# A minibinder for a Nostocales arabinose-binding domain

Target sequence: MKFNLLKRFLSISTLGLSVCGIVLTSSSSVYAQYKSLYGQVQSFRSYNFPDRYIRHRNLLGYIEPINNELGRKDASFKIVRGLANSKCSSFESVNFPGHFLRHENFRLLLSRMINQQLFREDATFCIKGGLFGDDARWTFESLNFPGHYIRHKNFELWVERSDGSDLFAQDASFRIFNPLYR

Starting minibinder sequence: MSEEEKKELFKKQMKELKKKLKPFENIIGFLESLGDDPIVQFLVKLALAIYRKIKLALYDSMMAQQ

The two are predicted to dock like this:
Amino acid sequence: MKFNLLKRFLSISTLGLSVCGIVLTSSSSVYAQYKSLYGQVQSFRSYNFPDRYIRHRNLLGYIEPINNELGRKDASFKIVRGLANSKCSSFESVNFPGHFLRHENFRLLLSRMINQQLFREDATFCIKGGLFGDDARWTFESLNFPGHYIRHKNFELWVERSDGSDLFAQDASFRIFNPLYR
Amino acid sequence: MSEEEKKELFKKQMKELKKKLKPFENIIGFLESLGDDPIVQFLVKLALAIYRKIKLALYDSMMAQQ
Repeated sequence: MKFNLLKRFLSISTLGLSVCGIVLTSSSSVYAQYKSLYGQVQSFRSYNFPDRYIRHRNLLGYIEPINNELGRKDASFKIVRGLANSKCSSFESVNFPGHFLRHENFRLLLSRMINQQLFREDATFCIKGGLFGDDARWTFESLNFPGHYIRHKNFELWVERSDGSDLFAQDASFRIFNPLYR
Repeated sequence: MSEEEKKELFKKQMKELKKKLKPFENIIGFLESLGDDPIVQFLVKLALAIYRKIKLALYDSMMAQQ
């Protein structure tokens, strides 16, 4: 009986839209969870296509299955402090040093670093807590376009405004795993 | 409209967005090249804020036409 009452109180989300408030209060917890990732090389697996990883190919961002050494390198990124905000992140390619994931006209792509504020902002993403709650599943919100997230669409990676749908949430959710290449 | 036609239209619209934004990007880059003077840095910050608003407005307008 005691455990049933506790579980009932913990399921406050059944009482309406208070889920948004819970997400807001866990924002500092999300930073505490990912700040240990700085300096590490990682790969990012799609939540809803778990056989596919974020990778660059011909300097464009995709989610693709990774079946060879080139693919493992293309799907591996050093997580660094955000180029435009040290509390956020930027993602440097392991096989193209000095190149970072950035958005350009809302397409995610890999570009050589240039010393301009626009580039630094375009290459900075703030890691947010997962939309599904039980594991650290991550979303990547654009620094300079709040409410826009890295998401896949037809296996291409874009930076798009959330419409609040479950489909968008699934497309924008990734798991951080050990790098496919060291 | 077929899926291929939608994809081609979207690509054309993104090319047009890039062309419309390039002059603003060039102006911001020029302002930034003038140095680290506080007035110059304020102007860069202001120009970036305006640029973001223009970019969103153009994008939203293009998407609303689909």

The target is an alpha-L-arabinofuranosidase B arabinose-binding domain-containing protein from Nostocales. The site includes the loop residues Asn105, Phe106, Gln116, Asn144 and Phe145, a helical stretch bearing Gln117, Leu118, Arg120 and Glu121, and strand residues such as Glu104, Glu156, Trp158, Glu160 and Arg161. The binder has 66 residues, so any residue numbered above 100 belongs to the target.

All structures and binding effects here come from computation, and none has been measured. Each variant is made from the best design so far, beginning with a starting design that cannot be placed reliably on the target.

## Along the binder's two helices

Variant 1 is p.Glu25Arg + p.Leu56Glu, and its predicted effect on binding is detrimental. One swap reverses a charge on helix 1, and the other replaces a hydrophobic side chain on helix 2 with an acid. Neither design has a dependable placement, so contacts cannot explain the result. Both swaps are dropped.

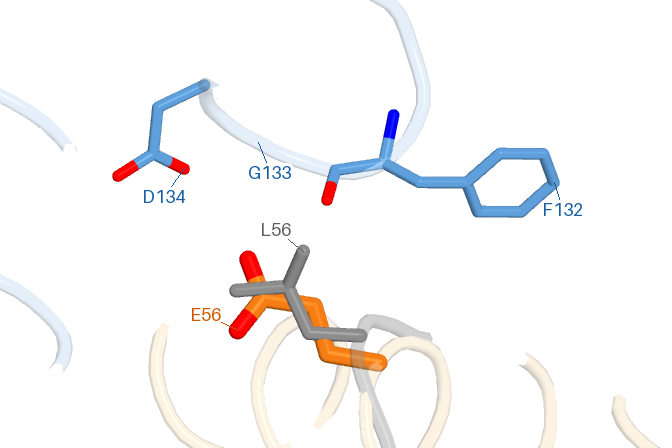
The p.Leu56Glu swap near target Phe132, Gly133 and Asp134, with the old binder laid onto the new pose; in close-ups, the old side chain is gray, the new one orange and target residues blue. Dashes in these pictures mark polar contacts in a single prediction; some don't hold up in repeat predictions, and the text doesn't count them.

Variant 2 is p.Leu21Phe, which I'd call a predicted winner for binding the target. The binder now settles into a defined position, with Phe21 on helix 1 just grazing target Asn105. A larger, flatter side chain may help seat the helix, although so faint a contact hardly explains the gain. Phe21 is carried forward.

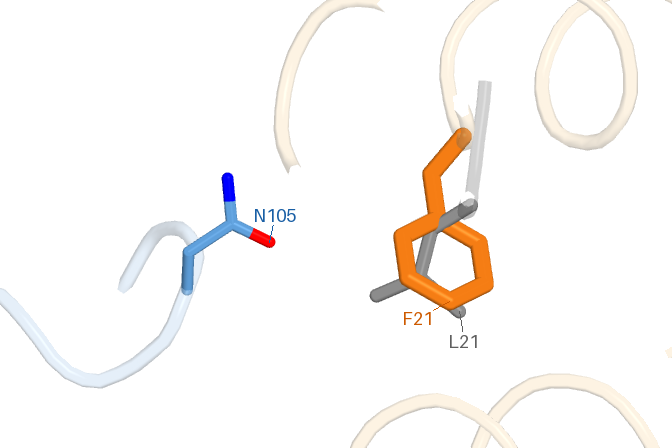
The p.Leu21Phe swap beside target Asn105.

Variant 3, p.Lys55Met, seems to diminish predicted affinity. Lys55 on helix 2 hydrogen-bonds to target Asn105 and rests against Phe106, whereas with methionine the binder's placement becomes uncertain. Methionine has a similar reach but no amino group, which suggests that the charged, polar tip is useful here. Lys55 stays.

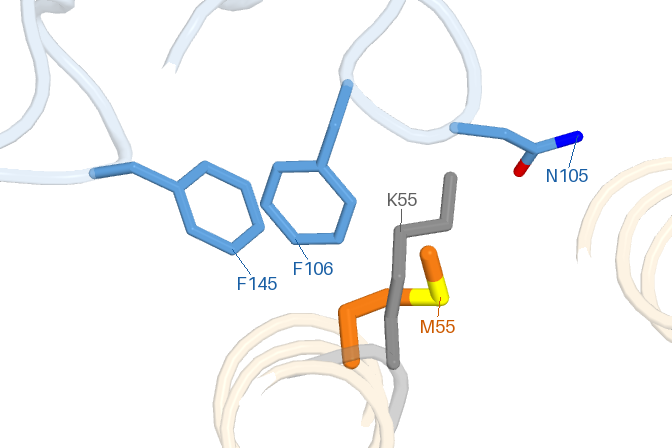
The p.Lys55Met swap with target Asn105, Phe106 and Phe145.

With variant 4, p.Lys18Tyr + p.Leu48Arg, binding is expected to decrease sharply relative to the best design so far. Binder Lys18 forms a salt bridge with target Glu104, and binder Leu48 lies against Gln117 and Leu118. The variant has no clear binding mode. Tyrosine cannot supply the charge pair, and arginine brings a charge to a partly hydrophobic contact, so either could be responsible. Neither is kept.

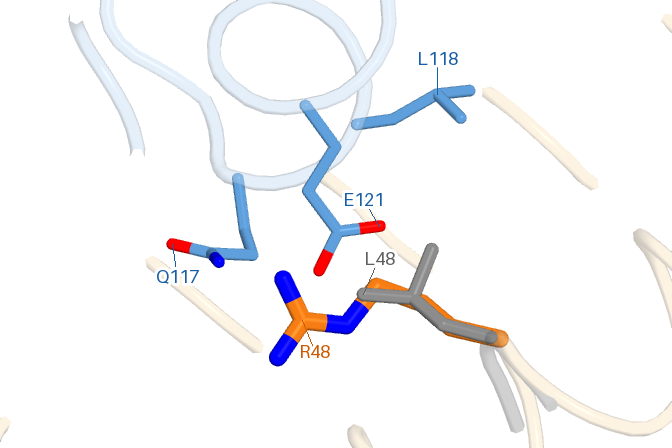
The p.Leu48Arg swap near target Gln117, Leu118 and Glu121, with the variant laid onto the earlier design's pose.

## Helix 2 and the target's phenylalanine loops

For variant 5, carrying p.Tyr59Val, modelled association with the target is disfavored relative to the best design so far. Binder Tyr59 sets its ring against target Phe106 and hydrogen-bonds to Glu160. With valine, the binder no longer docks convincingly. This short, branched residue probably cannot reach either partner, and it is also less comfortable in a helix. The swap is dropped.

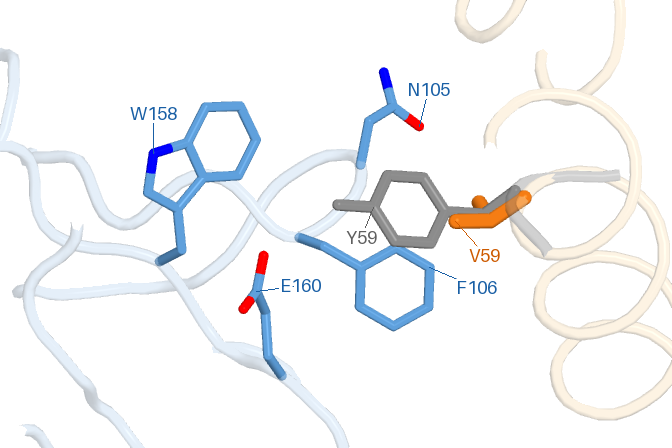
The p.Tyr59Val swap with target Asn105, Phe106, Trp158 and Glu160.

Variant 6 tests p.Tyr59Leu; the binder is predicted to underperform the best design so far. The same contacts with target Phe106 and Glu160 give way to another unresolved complex. Leucine is larger than valine and suits a helix well, so the two results together suggest that an aliphatic side chain cannot stand in for the long, hydroxyl-bearing ring. Tyr59 stays.

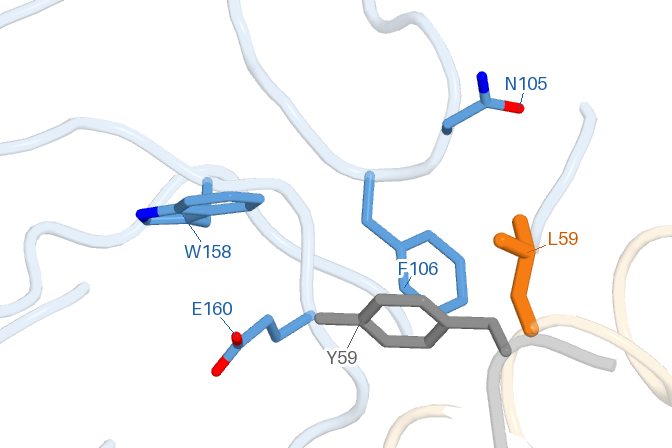
The p.Tyr59Leu swap with target Asn105, Phe106, Trp158 and Glu160.

Variant 7 is p.Arg52Ile, and its computed effect on binding is detrimental. Binder Arg52 forms a salt bridge with target Glu121, hydrogen-bonds to the Asn144 backbone and lies along Asn144 and Phe145. Isoleucine leaves the binder without a reliable position, plausibly because it has neither arginine's length nor its hydrogen-bond donors. Arg52 is retained.

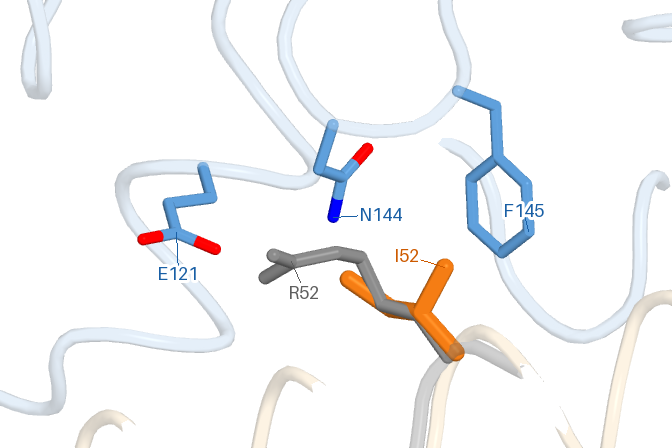
The p.Arg52Ile swap with target Glu121, Asn144 and Phe145.

## Helix 1 beside target Trp158 and Asn105

Variant 8 is p.Phe10Ile, which I'd call neutral for predicted binding. Both the old ring and the new branched chain sit against target Trp158. This contact appears to need hydrophobic surface, with no particular demand for a second aromatic ring. As nothing is gained, Phe10 remains.

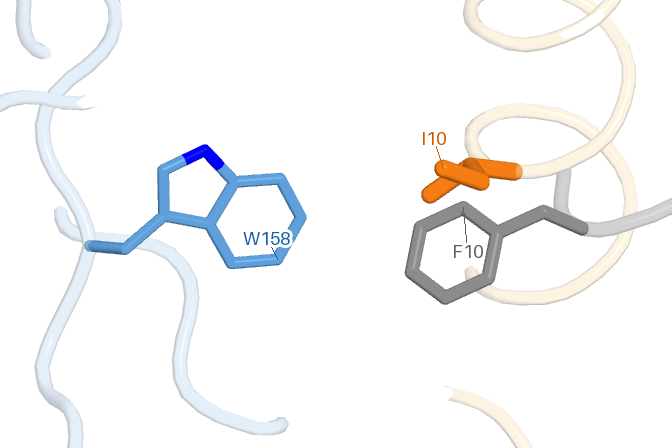
The p.Phe10Ile swap beside target Trp158.

Variant 9, p.Phe21Tyr, seems to enhance modelled affinity. Where phenylalanine only brushes target Asn105, tyrosine presses against it and forms a hydrogen bond, a natural pairing of hydroxyl and amide. Nearby, binder Met14 gains a backbone hydrogen bond to Asn105 and contact with Phe106, and binder Lys18 also meets Asn105.

Helix 2 gives up the hydrogen bonds from Lys55 to target Asn105 and from Tyr59 to target Glu160, along with the contact between Leu56 and target Arg161. Those two bonds are evidently dispensable in this setting, and a closer fit of helix 1 may outweigh them. Tyr21 is carried forward.

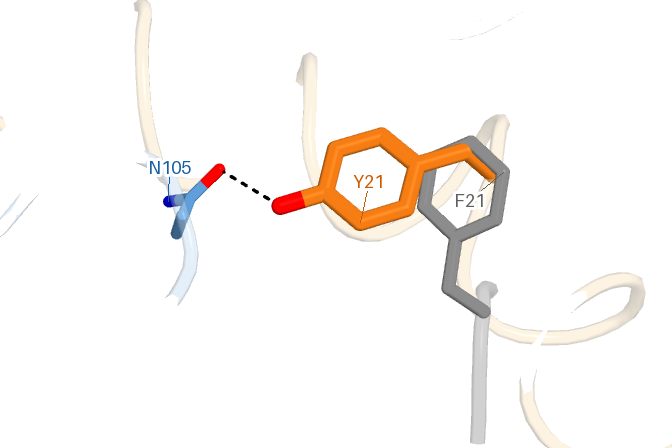
The p.Phe21Tyr swap beside target Asn105.

## Around target Phe145 and the Gln117 helix

With variant 10, p.Arg52Ser + p.Lys55Ala, binding is expected to fall far below that of the best design so far. Binder Arg52 pairs with target Glu121 and contacts Asn144 and Phe145, while binder Lys55 spans Phe106 and Phe145. With both shortened, no trustworthy complex emerges. Uncovering the target's rings and removing two charges are plausible causes, but the share of each swap is unknown. Both are discarded.

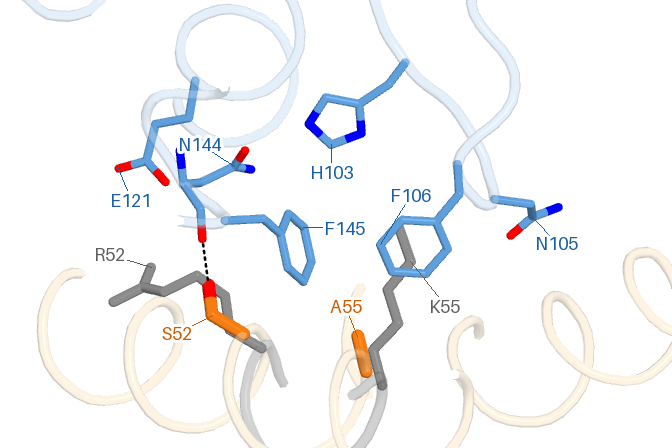
The p.Arg52Ser + p.Lys55Ala swaps with target His103, Asn105, Phe106, Glu121, Asn144 and Phe145.

For variant 11, carrying p.Gly29Ala + p.Leu56Ile, predicted association is favored over the best design so far. Binder position 29 skims target Gln116 before and after, and isoleucine meets Phe106 and Phe145 just as leucine does, so the contacts do not explain the gain. Alanine may steady helix 1, or isoleucine may fit the rings more snugly. Both swaps are carried forward.

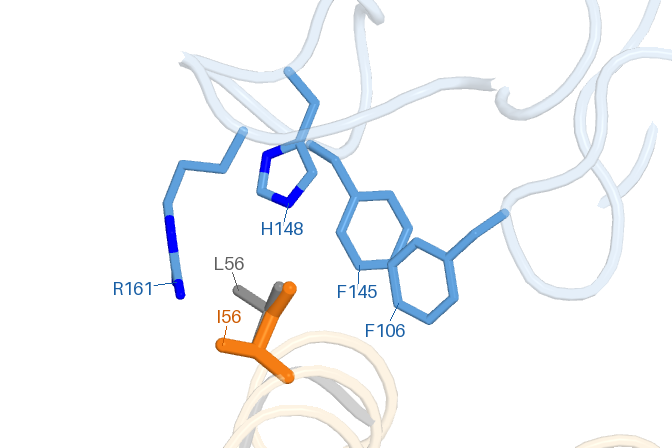
The p.Leu56Ile swap with target Phe106, Phe145, His148 and Arg161.

Variant 12 tests p.Leu48Phe; the binder is predicted to underperform the best design so far by a wide margin. Leu48 nestles against target Gln117 and Leu118, but with phenylalanine the docking becomes uncertain. Both residues are hydrophobic, so the likely problem is shape, with too little room for a rigid ring. Leu48 stays.

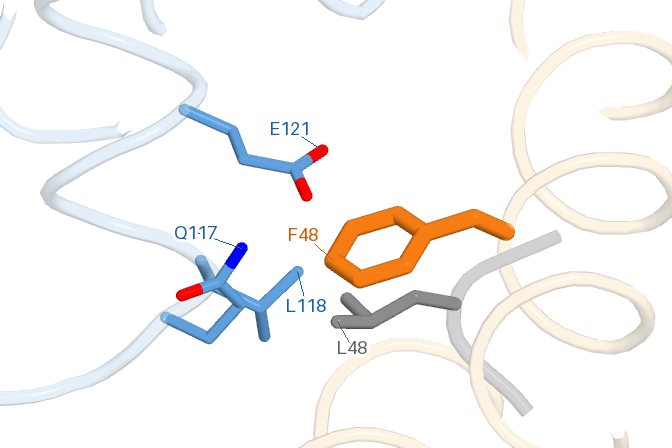
The p.Leu48Phe swap with target Gln117, Leu118 and Glu121.

Variant 13 is p.Glu32Lys + p.Tyr59Leu, and its predicted effect on binding is strongly detrimental. Binder Glu32 contacts target Gln116 and Gln117, hydrogen-bonds to the Gln117 backbone and forms a salt bridge with Arg120, while binder Tyr59 leans on Phe106. The variant cannot be placed with confidence. Lysine would plausibly repel Arg120, but p.Tyr59Leu is already unfavorable alone in an earlier design, so the charge reversal cannot take all the blame. Neither swap is kept.

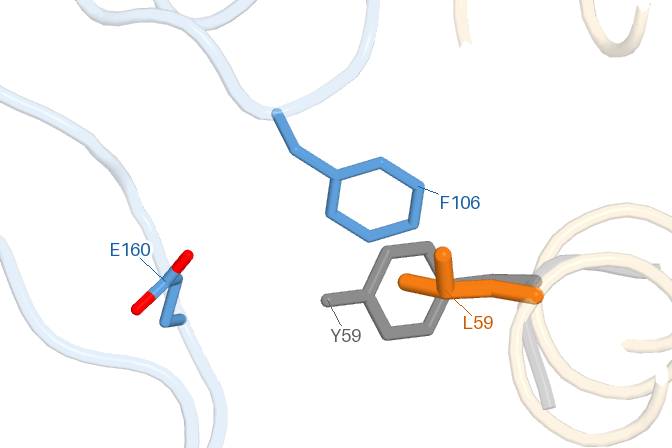
The p.Tyr59Leu swap near target Phe106 and Glu160, with the variant laid onto the earlier design's pose.

## The target's Asn105 loop and the interface rim

With variant 14, p.Tyr21Phe, binding is expected to decrease greatly relative to the best design so far. Without its hydroxyl, binder residue 21 loses the hydrogen bond to target Asn105 and makes no lasting contact. Binder Met14 loses its backbone bond to Asn105 and its contact with Phe106, and the salt bridge from binder Arg52 to Glu121 breaks.

On helix 2, Lys55 and Tyr59 regain their earlier hydrogen bonds and Ile56 reaches target His148, without making up the loss. This largely mirrors variant 9 and supports the idea that the hydroxyl helps position helix 1. Tyr21 stays.

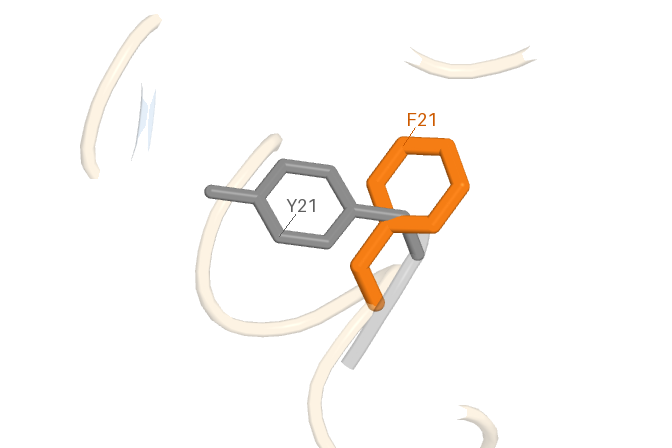
The p.Tyr21Phe swap, with the old binder laid onto the new pose and no target residue close enough to draw.

Variant 15 is p.Val44Ile, which I'd call a predicted loser for binding the target. Val44 on helix 2 has no persistent target contact, and isoleucine only just reaches Gln117. Elsewhere, binder Glu32 loses its salt bridge with Arg120, and binder Ile56 comes off Phe106. The extra carbon may nudge the helices out of their preferred fit. Val44 is retained.

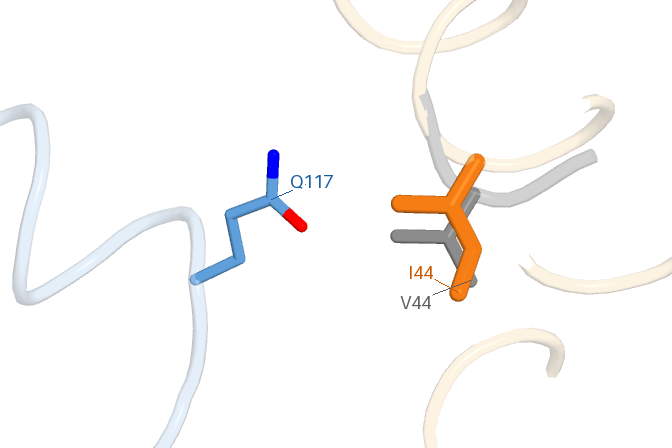
The p.Val44Ile swap beside target Gln117.

Variant 16, p.Lys7Asn + p.Tyr51Leu, seems to enhance predicted affinity. Binder position 7 only grazes target Asn154 with either residue, and Leu51 gives up the contact that Tyr51 makes with target Leu118. Binder Leu17 and Lys55 also leave Phe106, and binder Arg52 loses its salt bridge with Glu121. These losses do not explain an improvement. Leucine may favor the binder's own helical fold, but neither swap is tested alone. Both are carried forward.

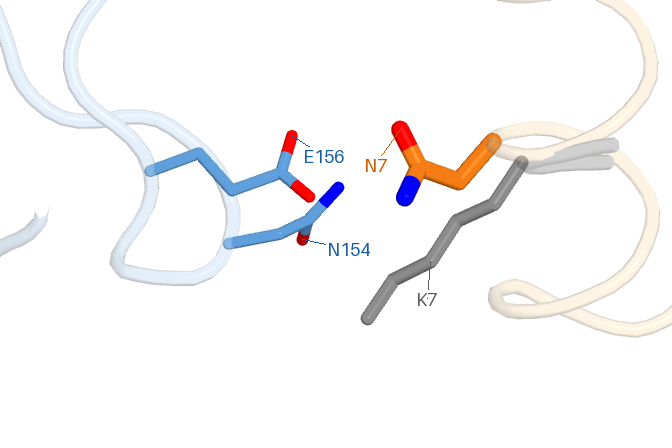
The p.Lys7Asn swap with target Asn154 and Glu156.

For variant 17, carrying p.Asn7Lys + p.Tyr21Phe, computed association is disfavored relative to the best design so far. Binder position 7 loses its faint touch on target Asn154, and position 21 again lets go of Asn105. The salt bridge from binder Lys11 to Glu156 and the contact from binder Met14 to Phe106 also disappear, although binder Lys55 gains Phe106 and Ile56 gains Phe106 and His148. Variant 14 makes the missing hydroxyl a likely cause, without ruling out a part for Lys7. Both swaps are dropped.

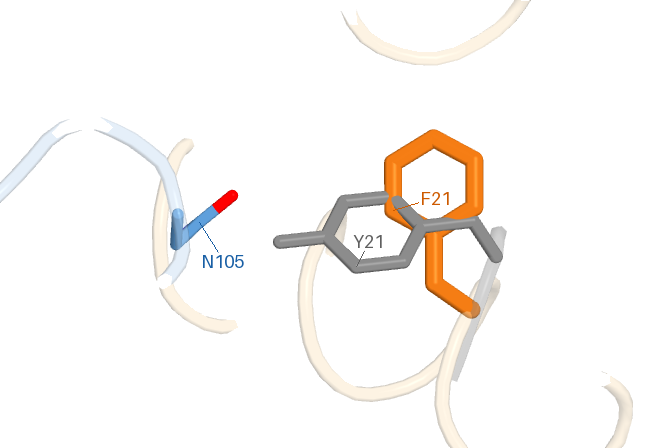
The p.Tyr21Phe swap beside target Asn105.

Variant 18 tests p.Met63Lys; the binder is predicted to perform like the best design so far. Neither residue, near the end of helix 2, holds a consistent contact with the target, which may be why the added charge is tolerated. Binder Lys55 picks up Phe106 and binder Ile56 picks up His148, with no clear benefit. Met63 remains.

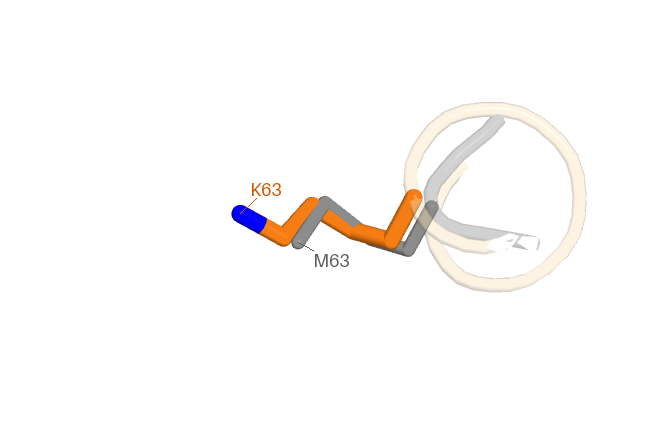
The p.Met63Lys swap, with no target residue near enough to draw.

## The whole interface

The overall best design is variant 16, which differs from the start by p.Lys7Asn + p.Leu21Tyr + p.Gly29Ala + p.Tyr51Leu + p.Leu56Ile. It is predicted to bind far better than the starting design, and its interface is modelled with confidence.

Final sequence: MSEEEKNELFKKQMKELKKKYKPFENIIAFLESLGDDPIVQFLVKLALAILRKIKIALYDSMMAQQ

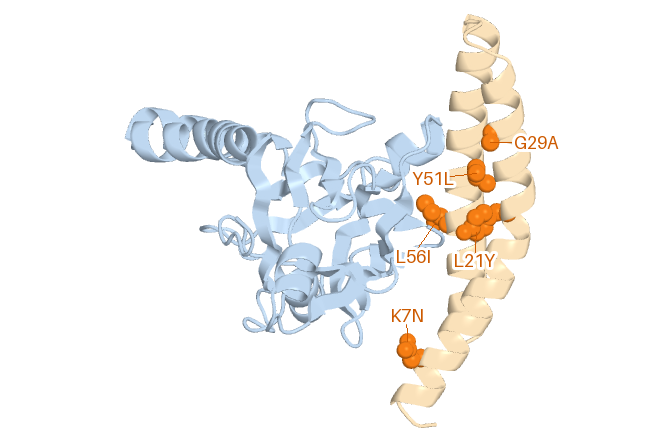
The whole final complex, with the target pale blue, the binder pale orange and the side chains that differ from the start as orange spheres.

On binder helix 1, the predictions most clearly favor tyrosine at position 21, where its hydroxyl can bond to target Asn105. Binder Met14 and Lys18 gather around the same asparagine, and position 10 accepts either phenylalanine or isoleucine against target Trp158. Complementary charges line the modelled interface, with binder Lys11, Lys18, Glu32 and Asp60 meeting target Glu156, Glu104, Arg120 and Arg161, respectively, though no variant isolates these pairs.

On helix 2, the predictions favor leucine at 48 against target Gln117 and Leu118, long basic residues at 52 and 55 beside Phe145, a hydrophobic residue at 56, and tyrosine at 59 against Phe106. They argue against added bulk at 44 or 48, nonpolar replacements at 52 or 55, smaller aliphatic residues at 59, and loss of the hydroxyl at 21.